# A nanobody against a TetR-type protein, mutation by mutation

Our starting design was a nanobody that sat with all three CDR loops against the helices of its target, an HTH tetR-type domain-containing protein from Actinomycetes. All structures and binding effects here were computed, not measured.

Target: MTKLVDRPSERGDRRRADLVDAGLALLAESGWPAVTSRLVATRAGANVGLVHYHFGGMPRLRVEIARRATDLLIRPVVDELVGCPDTGAAVDLIRAAAGRPGDDRAARLTVEITAAAIREPEVGQVLREAFADARRRVADWLGDLRPHWTPARRAATATLLTAALDGLLLHRMLDPDLATDGAVATLAALLTAADD

Starting nanobody: QVQLVESGGGLVQAGGSLRLSCAASGFTIDYDTVRWYRQAPGKEREWVAAILPIWNLAYYADSVKGRFTISRDNAKNTVYLQMNSLKPEDTAVYYCNVVRVLPYGGTEEYWGQGTQVTVSA

Structure prediction before any mutation:
């Protein structure tokens, strides 16, 4: 079998991805102040000129780091949730998510991305679009579980579920002893009570 | 070439333990969703456990909750399934499924060839 030869655009994409993932690691470890062209290049095993070459400089690279972080924080969780065949599986996922300690790598990324999103319009756009997509996918999944719900009911419930989970995460980050089992049970009841 | 290799299966008495491994080659398993599935003879493949990237959020099917633990070791490029308090109904071929979350969007999905777990009464 003939060995696959990398095209120039594929090598360029791989280089950009390496720089973005190096920046993500620095962001998760130390926050935005550590995300500099020199530190990113060093972490990626690249010279600093590659940041300018591939991104035109740090402003564009920061947006791409934020996009990558946002995708990793949101899409896998939504993928698992909307793949649940019933409310029991979904409640198990929600309970696991709500019960997480508040000071891990994911929590730091969430805070750093949110702060950047408020201050930088391009990062704000990235996060807003990711949340809108998540809500849409959850609403569609609710339609599969609850075919008699109106589109408005599905959308409102998706908004409430996603917002409540974000809020529980924030509270757990600040108050690791906060009990969440009762809150999750209350949230899960929304998935069943609507049939009355 | 991208490959997933499960190992650690075998024959064990009920109440015993096994640790399954899913080792990735051809890519690093840092930002991947990893799932374990199992299939008993004559039955459909069923989901067992999952671990998500970044969060390392782990969750489980009801039938294994409290007995099985999924974990990730990025240094070894490997995900584990620790299986405790094994029952005869846990007898199955266990499959590793990896979903890579690619930079700039998109995913790639891979399956291993499976490892047999047999739990005798």
């Amino acid at each position: 079998m003939t060995k696959l030869v990398d095209r120039p655009s594929e090598r360029g994409d791989r280089r950009r991805a390496d720089l973005v993932d190096a920046g993500l690691a620095l962001l998760a470890e130390s926050g935005w102040p550590a995300v500099t062209s020199r530190l990113v290049a060093t972490r990626a095993g690249a010279n600093v000129g590659l940041v300018h070459y591939h991104f035109g400089g740090m402003p564009r690279l920061r947006v791409e780091i934020a996009r990558r972080a946002t995708d990793l924080l949101i899409r896998p969780v939504v993928d698992e949730l909307v793949g649940c065949p019933d409310t029991g599986a979904a409640v198990d996922l929600i309970r696991a998510a709500a019960g997480r300690p508040g000071d891990d790598r994911a929590a730091r990324l969430t805070v750093e991305i949110t702060a950047a999103a408020i201050r930088e319009p391009e990062v704000g756009q990235v996060l807003r679009e990711a949340f809108a997509d998540a809500r849409r996918r959850v609403a569609d999944w609710l339609g599969d579980l609850r075919p008699h719900w109106t589109p408005a009911r599905r959308a409102a419930t998706a908004t409430l579920l996603t917002a409540a989970l974000d809020g529980l995460l924030l509270h757990r980050m600040l108050d690791p002893d906060l009990a969440t089992d009762g809150a999750v049970a209350t949230l899960a009841a929304l998935l069943t009570a609507a049939d009355d | 070439q991208v490959q997933l290799v499960e190992s650690g299966g075998g024959l064990v008495q009920a109440g015993g333990s096994l640790r399954l491994s899913c080792a990735a080659s051809g890519f690093t398993i840092d930002y991947d969703t990893v799932r374990w599935y199992r299939q008993a003879p004559g039955k459909e493949r069923e989901w067992v456990a999952a671990i998500l990237p970044i969060w390392n959020l782990a969750y489980y099917a009801d039938s294994v909750k409290g007995r099985f633990t999924i974990s990730r070791d990025n240094a070894k490029n490997t995900v584990y399934l620790q299986m405790n308090s094994l029952k005869p109904e846990d007898t199955a071929v266990y499959y590793c499924n990896v979903v890579r979350v690619l930079p700039y969007g998109g995913t790639e999905e891979y399956w291993g060839q499976g490892t047999q777990v047999t739990v005798s009464a």

Numbering runs sequentially along each chain, not by an antibody scheme. CDR2 lay across a hydrophobic patch including target Leu72, Leu73, Pro76 and Val77. The binder's Arg35 and Tyr59 met target Glu80, while CDR3 rested near target Ala17 and Arg68. Each design was made by mutating the best nanobody so far, its parent.

## p.Leu52Asp, p.Pro53Ser and p.Leu102Glu

With p.Leu52Asp, p.Pro53Ser and p.Leu102Glu, computed binding went down sharply. Leu52 and Pro53 had covered target Leu72, Pro76, Val77 and Glu80; Leu102 was peripheral. No reliable complex emerged. An aspartate beside Glu80 plausibly brought repulsion, though its effect was not isolated.

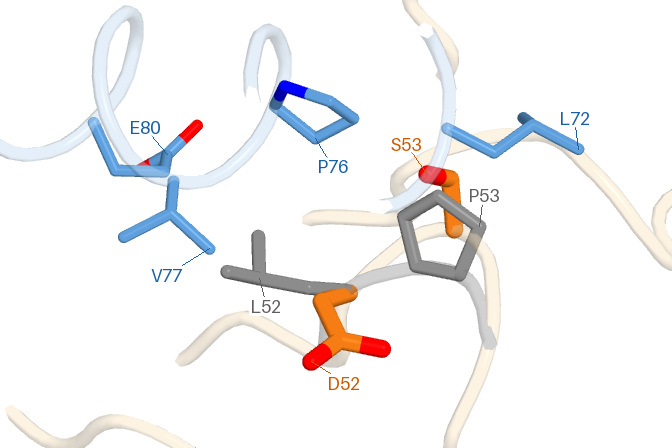
p.Leu52Asp and p.Pro53Ser laid onto the parent's pose, with old side chains gray, new ones orange, and target Leu72, Pro76, Val77 and Glu80 blue. In every panel, a dashed line is a polar contact in that particular model; a bond that most other predictions lack is treated as absent in the text.

## p.Tyr31Thr and p.Gly106Glu

Next came p.Tyr31Thr with p.Gly106Glu, and predicted affinity decreased. Tyr31 had leaned on target Asp21, Leu24 and Leu72, while Gly106 grazed target Arg75. The design could not be placed confidently; threonine may have been too short to replace the ring.

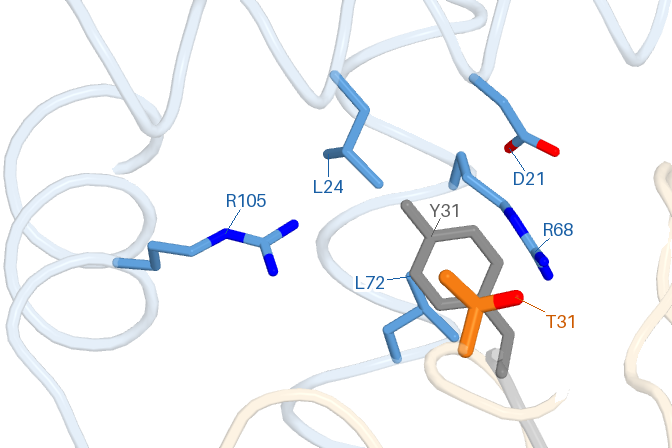
p.Tyr31Thr beside target Asp21, Leu24 and Leu72.

## p.Val101Ile and p.Pro103Ala

Together, p.Val101Ile and p.Pro103Ala improved the modelled interface. Ile101 kept the backbone hydrogen bond to target Arg68 and the packing on Leu72, and touched Pro76 instead of Arg75. Ala103, like the proline, met target Ala17 and Arg68. A slightly larger branched side chain may have fitted this surface better. Both mutations were kept.

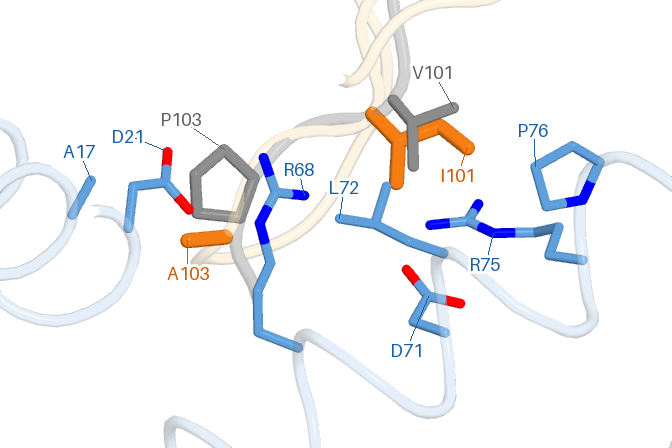
p.Val101Ile and p.Pro103Ala with target Ala17, Arg68, Leu72 and Pro76.

## p.Tyr31Trp and p.Tyr104Glu

The pair p.Tyr31Trp and p.Tyr104Glu weakened the modelled interaction. Trp31 held target Leu24 and Leu72, trading Asp21 for Ala25 and Arg105. Glu104 gave up most of the tyrosine's packing on target Arg16, Ala17 and Val20. Either the bulkier ring or the new charge could have been responsible.

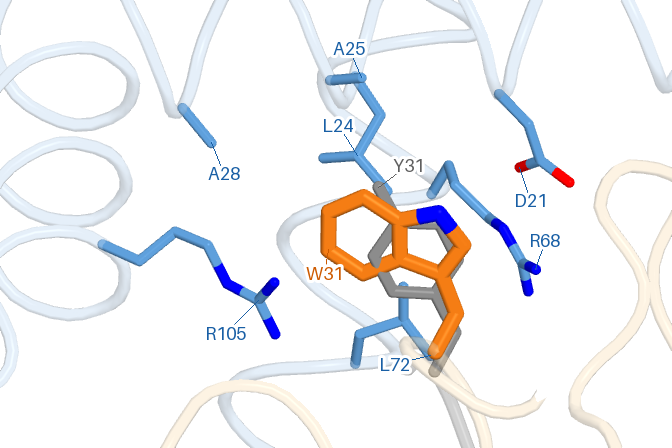
p.Tyr31Trp among target Asp21, Leu24, Ala25, Leu72 and Arg105.

## p.Asp30Glu and p.Ile54Tyr

After p.Asp30Glu and p.Ile54Tyr, predicted affinity decreased greatly. Position 30 kept its salt bridge to target Arg105. Tyr54, however, reached target Leu24 and let go of Leu73 and Ala106, suggesting that the ring did not fit where isoleucine had nestled.

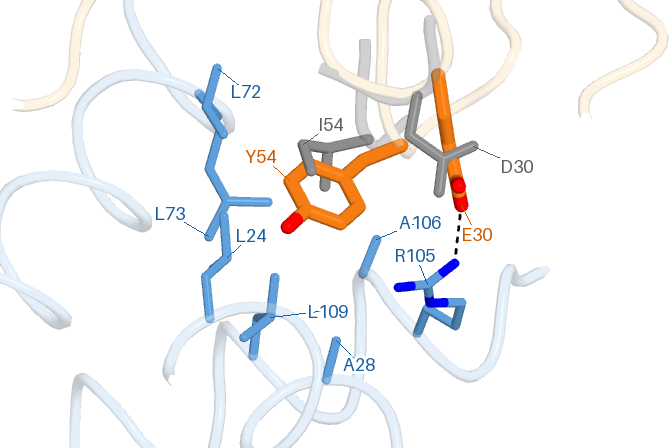
p.Ile54Tyr and p.Asp30Glu near target Leu24, Leu73, Arg105 and Ala106.

## p.Asn56Arg, p.Leu57Tyr and p.Ile101Leu

Combining p.Asn56Arg, p.Leu57Tyr and p.Ile101Leu sent computed binding down. Yet Arg56 gained a salt bridge to target Asp103, Tyr57 hydrogen-bonded to the backbone of target Ala97, and Leu101 added target Arg75. The binder's Trp55 did lose its packing on target Arg100, so the new polar bonds may not have repaid that disturbance.

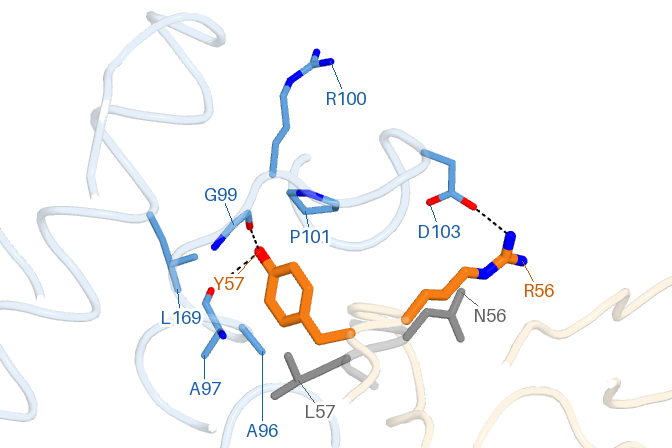
p.Leu57Tyr and p.Asn56Arg facing target Ala97, Arg100 and Asp103.

## p.Tyr31Ser and p.Thr33Val

With p.Tyr31Ser and p.Thr33Val, the modelled interface deteriorated. Ser31 scarcely reached target Leu24 and Leu72, which tyrosine had covered, while position 33 stayed marginal. Losing the ring was the likelier cause.

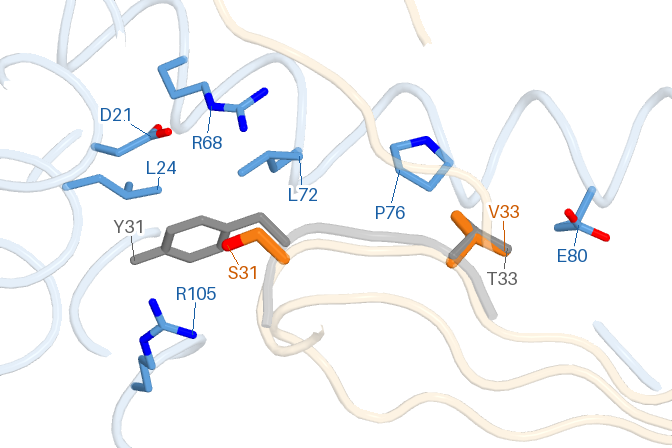
p.Tyr31Ser and p.Thr33Val with target Leu24, Leu72, Pro76 and Glu80.

## p.Leu52Ile and p.Leu57Ile

Two isomer swaps, p.Leu52Ile and p.Leu57Ile, increased predicted affinity. Ile52 retained target Pro76, Val77 and Glu80, and Ile57 added target Arg100 to Ala96 and Ala97, although some packing elsewhere slipped. Branching nearer the backbone may have steadied CDR2 while keeping it hydrophobic. This design became the parent.

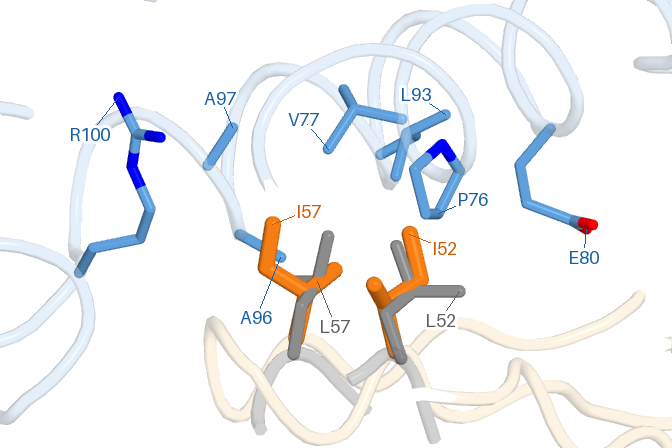
p.Leu52Ile and p.Leu57Ile against target Pro76, Val77, Ala96 and Arg100.

## p.Ala50Trp and p.Trp55Ile

When p.Ala50Trp joined p.Trp55Ile, the modelled interaction got much weaker. Trp55 had lain among target Leu73, Arg100, Ala106 and Leu169, hydrogen-bonding to the Leu73 backbone, which an isoleucine side chain cannot do. Ala50 had only brushed target Glu80, and tryptophan there may have caused crowding. Without a dependable pose, the two effects stayed entangled.

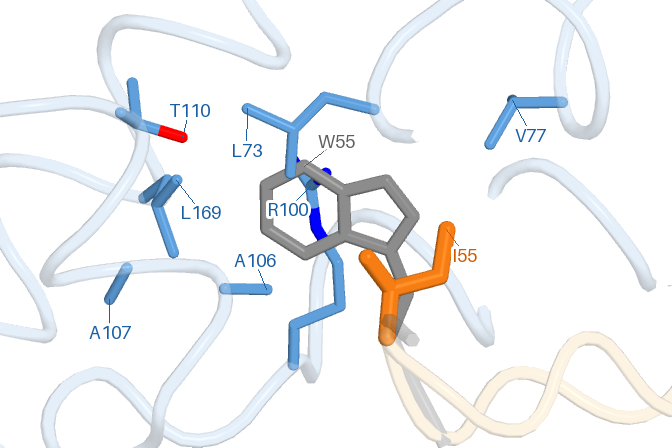
p.Trp55Ile laid onto the parent's pose, with target Leu73, Arg100, Ala106 and Leu169.

## p.Arg35Asn and p.Thr107Ile

For p.Arg35Asn with p.Thr107Ile, computed binding went far down. The short, neutral Asn35 lost the salt bridge to target Glu80, and CDR2 lost packing on target Arg100. Position 107 still only skimmed target Arg75, pointing to the missing charge pair as the probable cause.

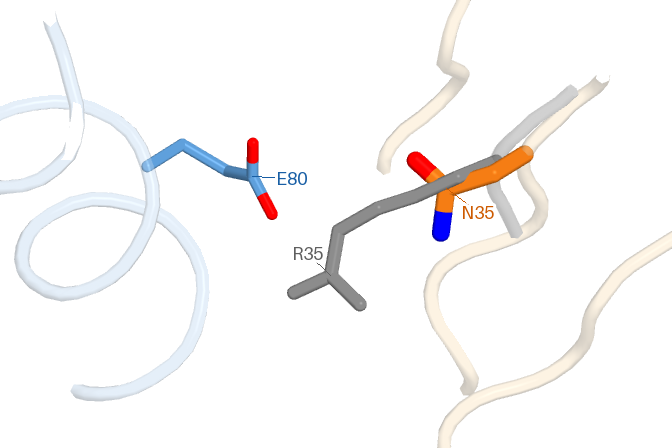
p.Arg35Asn opposite target Glu80.

## p.Tyr104Ser and p.Glu108Tyr

The mutations p.Tyr104Ser and p.Glu108Tyr made the modelled interaction stronger. In the parent, Tyr104 had touched target Asp13; neither new residue held a lasting contact, so local packing did not explain the gain. Farther away, target Asp92 gained packing from binder Tyr59 and a backbone hydrogen bond from binder Tyr60, and no longer sat close to the like-charged binder Asp62. Both mutations were carried forward.

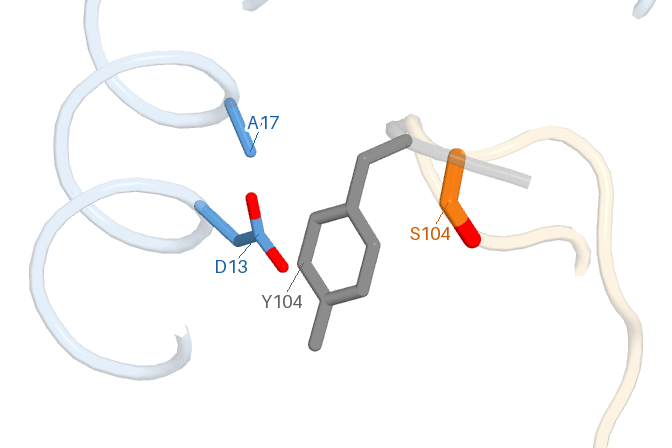
p.Tyr104Ser near target Asp13 and Ala17.

## p.Tyr31Phe and p.Ala103Gly

Under p.Tyr31Phe and p.Ala103Gly, the modelled interface deteriorated markedly. Phe31 still covered target Leu24 and Leu72 and added Arg105, but Gly103 lost target Ala17 and nearly lost Arg68. Removing the methyl may have loosened CDR3, though the tyrosine's hydroxyl could also have mattered.

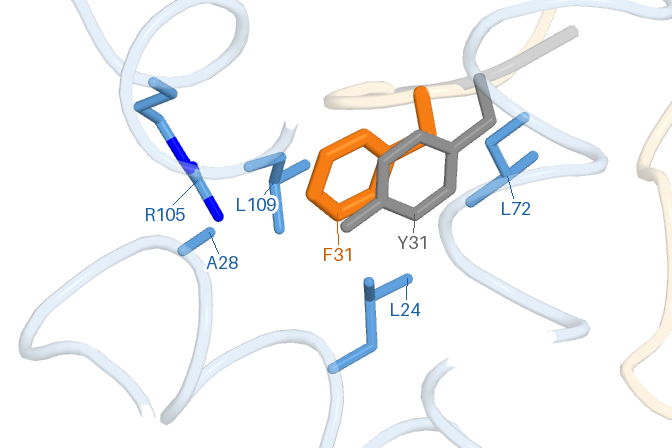
p.Tyr31Phe beside target Leu24, Leu72 and Arg105.

## p.Arg35Lys, p.Ile54Gln and p.Tyr59Phe

The trio p.Arg35Lys, p.Ile54Gln and p.Tyr59Phe decreased predicted affinity steeply. Lys35 preserved the salt bridge to target Glu80, but Phe59 could not hydrogen-bond to it. The polar Gln54 exchanged target Leu72 for Val77, the nanobody shifted, and its Trp55 lost both hydrogen bond and packing at target Leu73. Several losses probably added up.

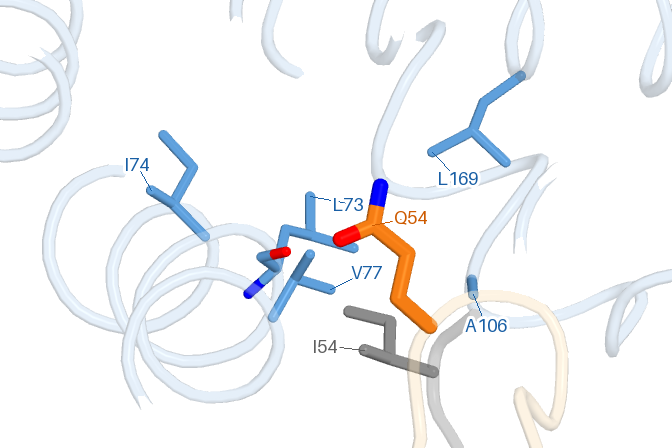
p.Ile54Gln with the parent laid onto the new pose, near target Leu73, Val77 and Ala106.

## p.Asp32Ala, p.Ala58Thr and p.Ser104Gly

With p.Asp32Ala, p.Ala58Thr and p.Ser104Gly, computed binding went up. Positions 32 and 104 had no persistent partner before or after, and Thr58 simply kept the backbone hydrogen bond to target Arg95. The contacts left this result unexplained. All three passed into the parent.

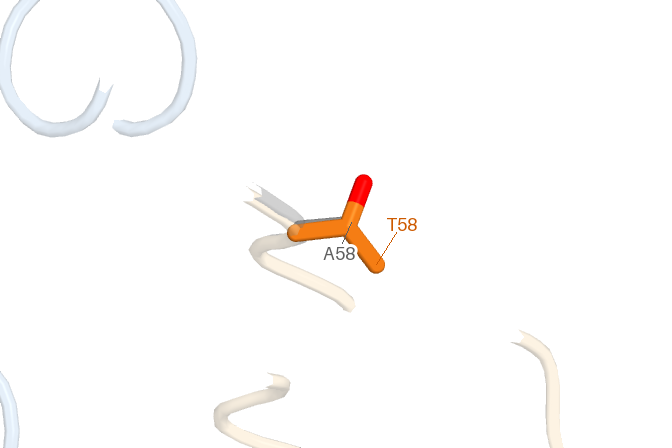
p.Ala58Thr, with no target residue near enough to draw.

## p.Ile54Thr and p.Ala103Leu

Introducing p.Ile54Thr and p.Ala103Leu left the modelled interaction far weaker. Thr54 swapped packing on target Leu72 for a hydrogen bond to its backbone and picked up Ala106. Leu103 left target Arg68 for Val20, and binder Trp47 came away from target Pro85 and Ala89. Polarity at 54 or bulk at 103 may have unsettled the fit.

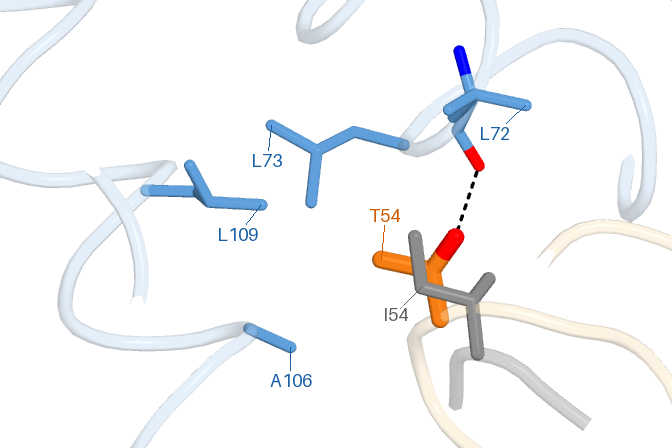
p.Ile54Thr among target Leu72, Leu73 and Ala106.

## p.Tyr59Asn and p.Gly105Leu

Following p.Tyr59Asn and p.Gly105Leu, predicted affinity decreased. Asn59 bonded to the backbone of target Ala89 but gave up Glu80 and Asp92, and neighbouring backbone bonds to target Asp92 and Arg95 disappeared. Leu105 touched target Asp13 but lost glycine's backbone bond to target Arg75. The new contacts apparently fell short of the old.

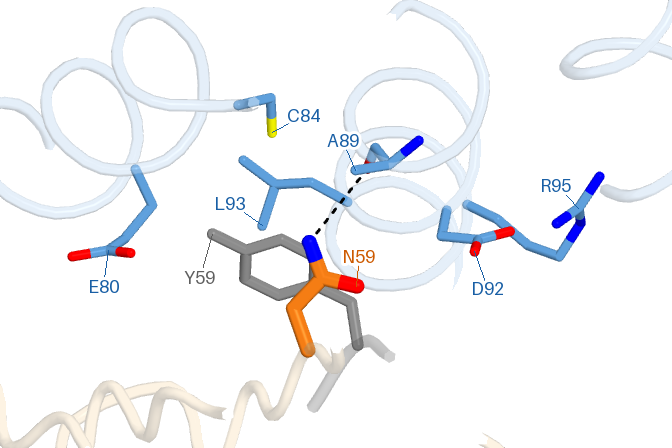
p.Tyr59Asn with target Glu80, Ala89, Asp92 and Leu93.

## p.Arg35Lys, p.Ile52Arg and p.Tyr59Phe

In the design with p.Arg35Lys, p.Ile52Arg and p.Tyr59Phe, the modelled interface deteriorated severely. All three original residues had met target Glu80, and no trustworthy arrangement was found for their replacements. Losing the tyrosine's hydroxyl and putting a charge against target Pro76 and Val77 were both plausible causes.

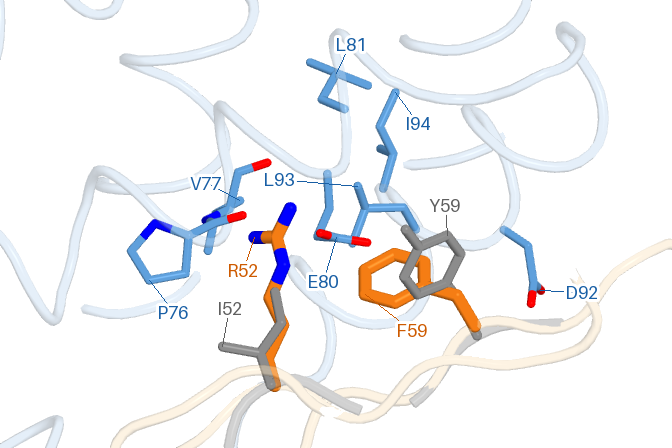
p.Tyr59Phe and p.Ile52Arg laid onto the parent's pose, near target Pro76, Val77, Glu80 and Leu93.

## The overall best design and its lessons

The best design carried p.Asp32Ala, p.Leu52Ile, p.Leu57Ile, p.Ala58Thr, p.Val101Ile, p.Pro103Ala, p.Tyr104Gly (by way of serine) and p.Glu108Tyr. Its predicted affinity was far above that of the start, and its interface was modelled with confidence.

Final nanobody: QVQLVESGGGLVQAGGSLRLSCAASGFTIDYATVRWYRQAPGKEREWVAAIIPIWNITYYADSVKGRFTISRDNAKNTVYLQMNSLKPEDTAVYYCNVVRILAGGGTYEYWGQGTQVTVSA

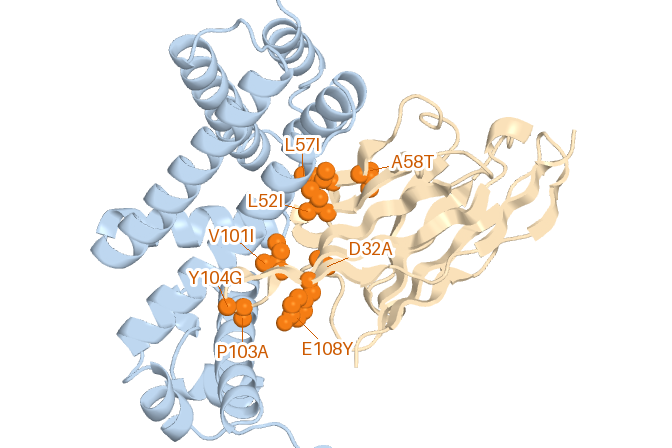
The final complex, target pale blue and binder pale orange, with side chains that differ from the start as orange spheres.

So what did this target want? The predictions favored a hydrophobic CDR2, with isoleucines at binder positions 52, 54 and 57 and Trp55 bonded to the backbone of target Leu73. They favored meeting target Glu80 with both the charge of binder Arg35 and the hydroxyl of binder Tyr59. Around that core, they preferred the binder's Tyr31 over target Leu24 and Leu72, its Ile101 and small Ala103 beside target Arg68, and its Gly105 by target Arg75. Position 104 needed no side chain.

Because mutations came in groups, the cautions remain inferences. The predictions favored avoiding charge at binder position 52, polar or aromatic residues at 54, replacements for Tyr31, and new polar contacts bought at the expense of the packing around Trp55.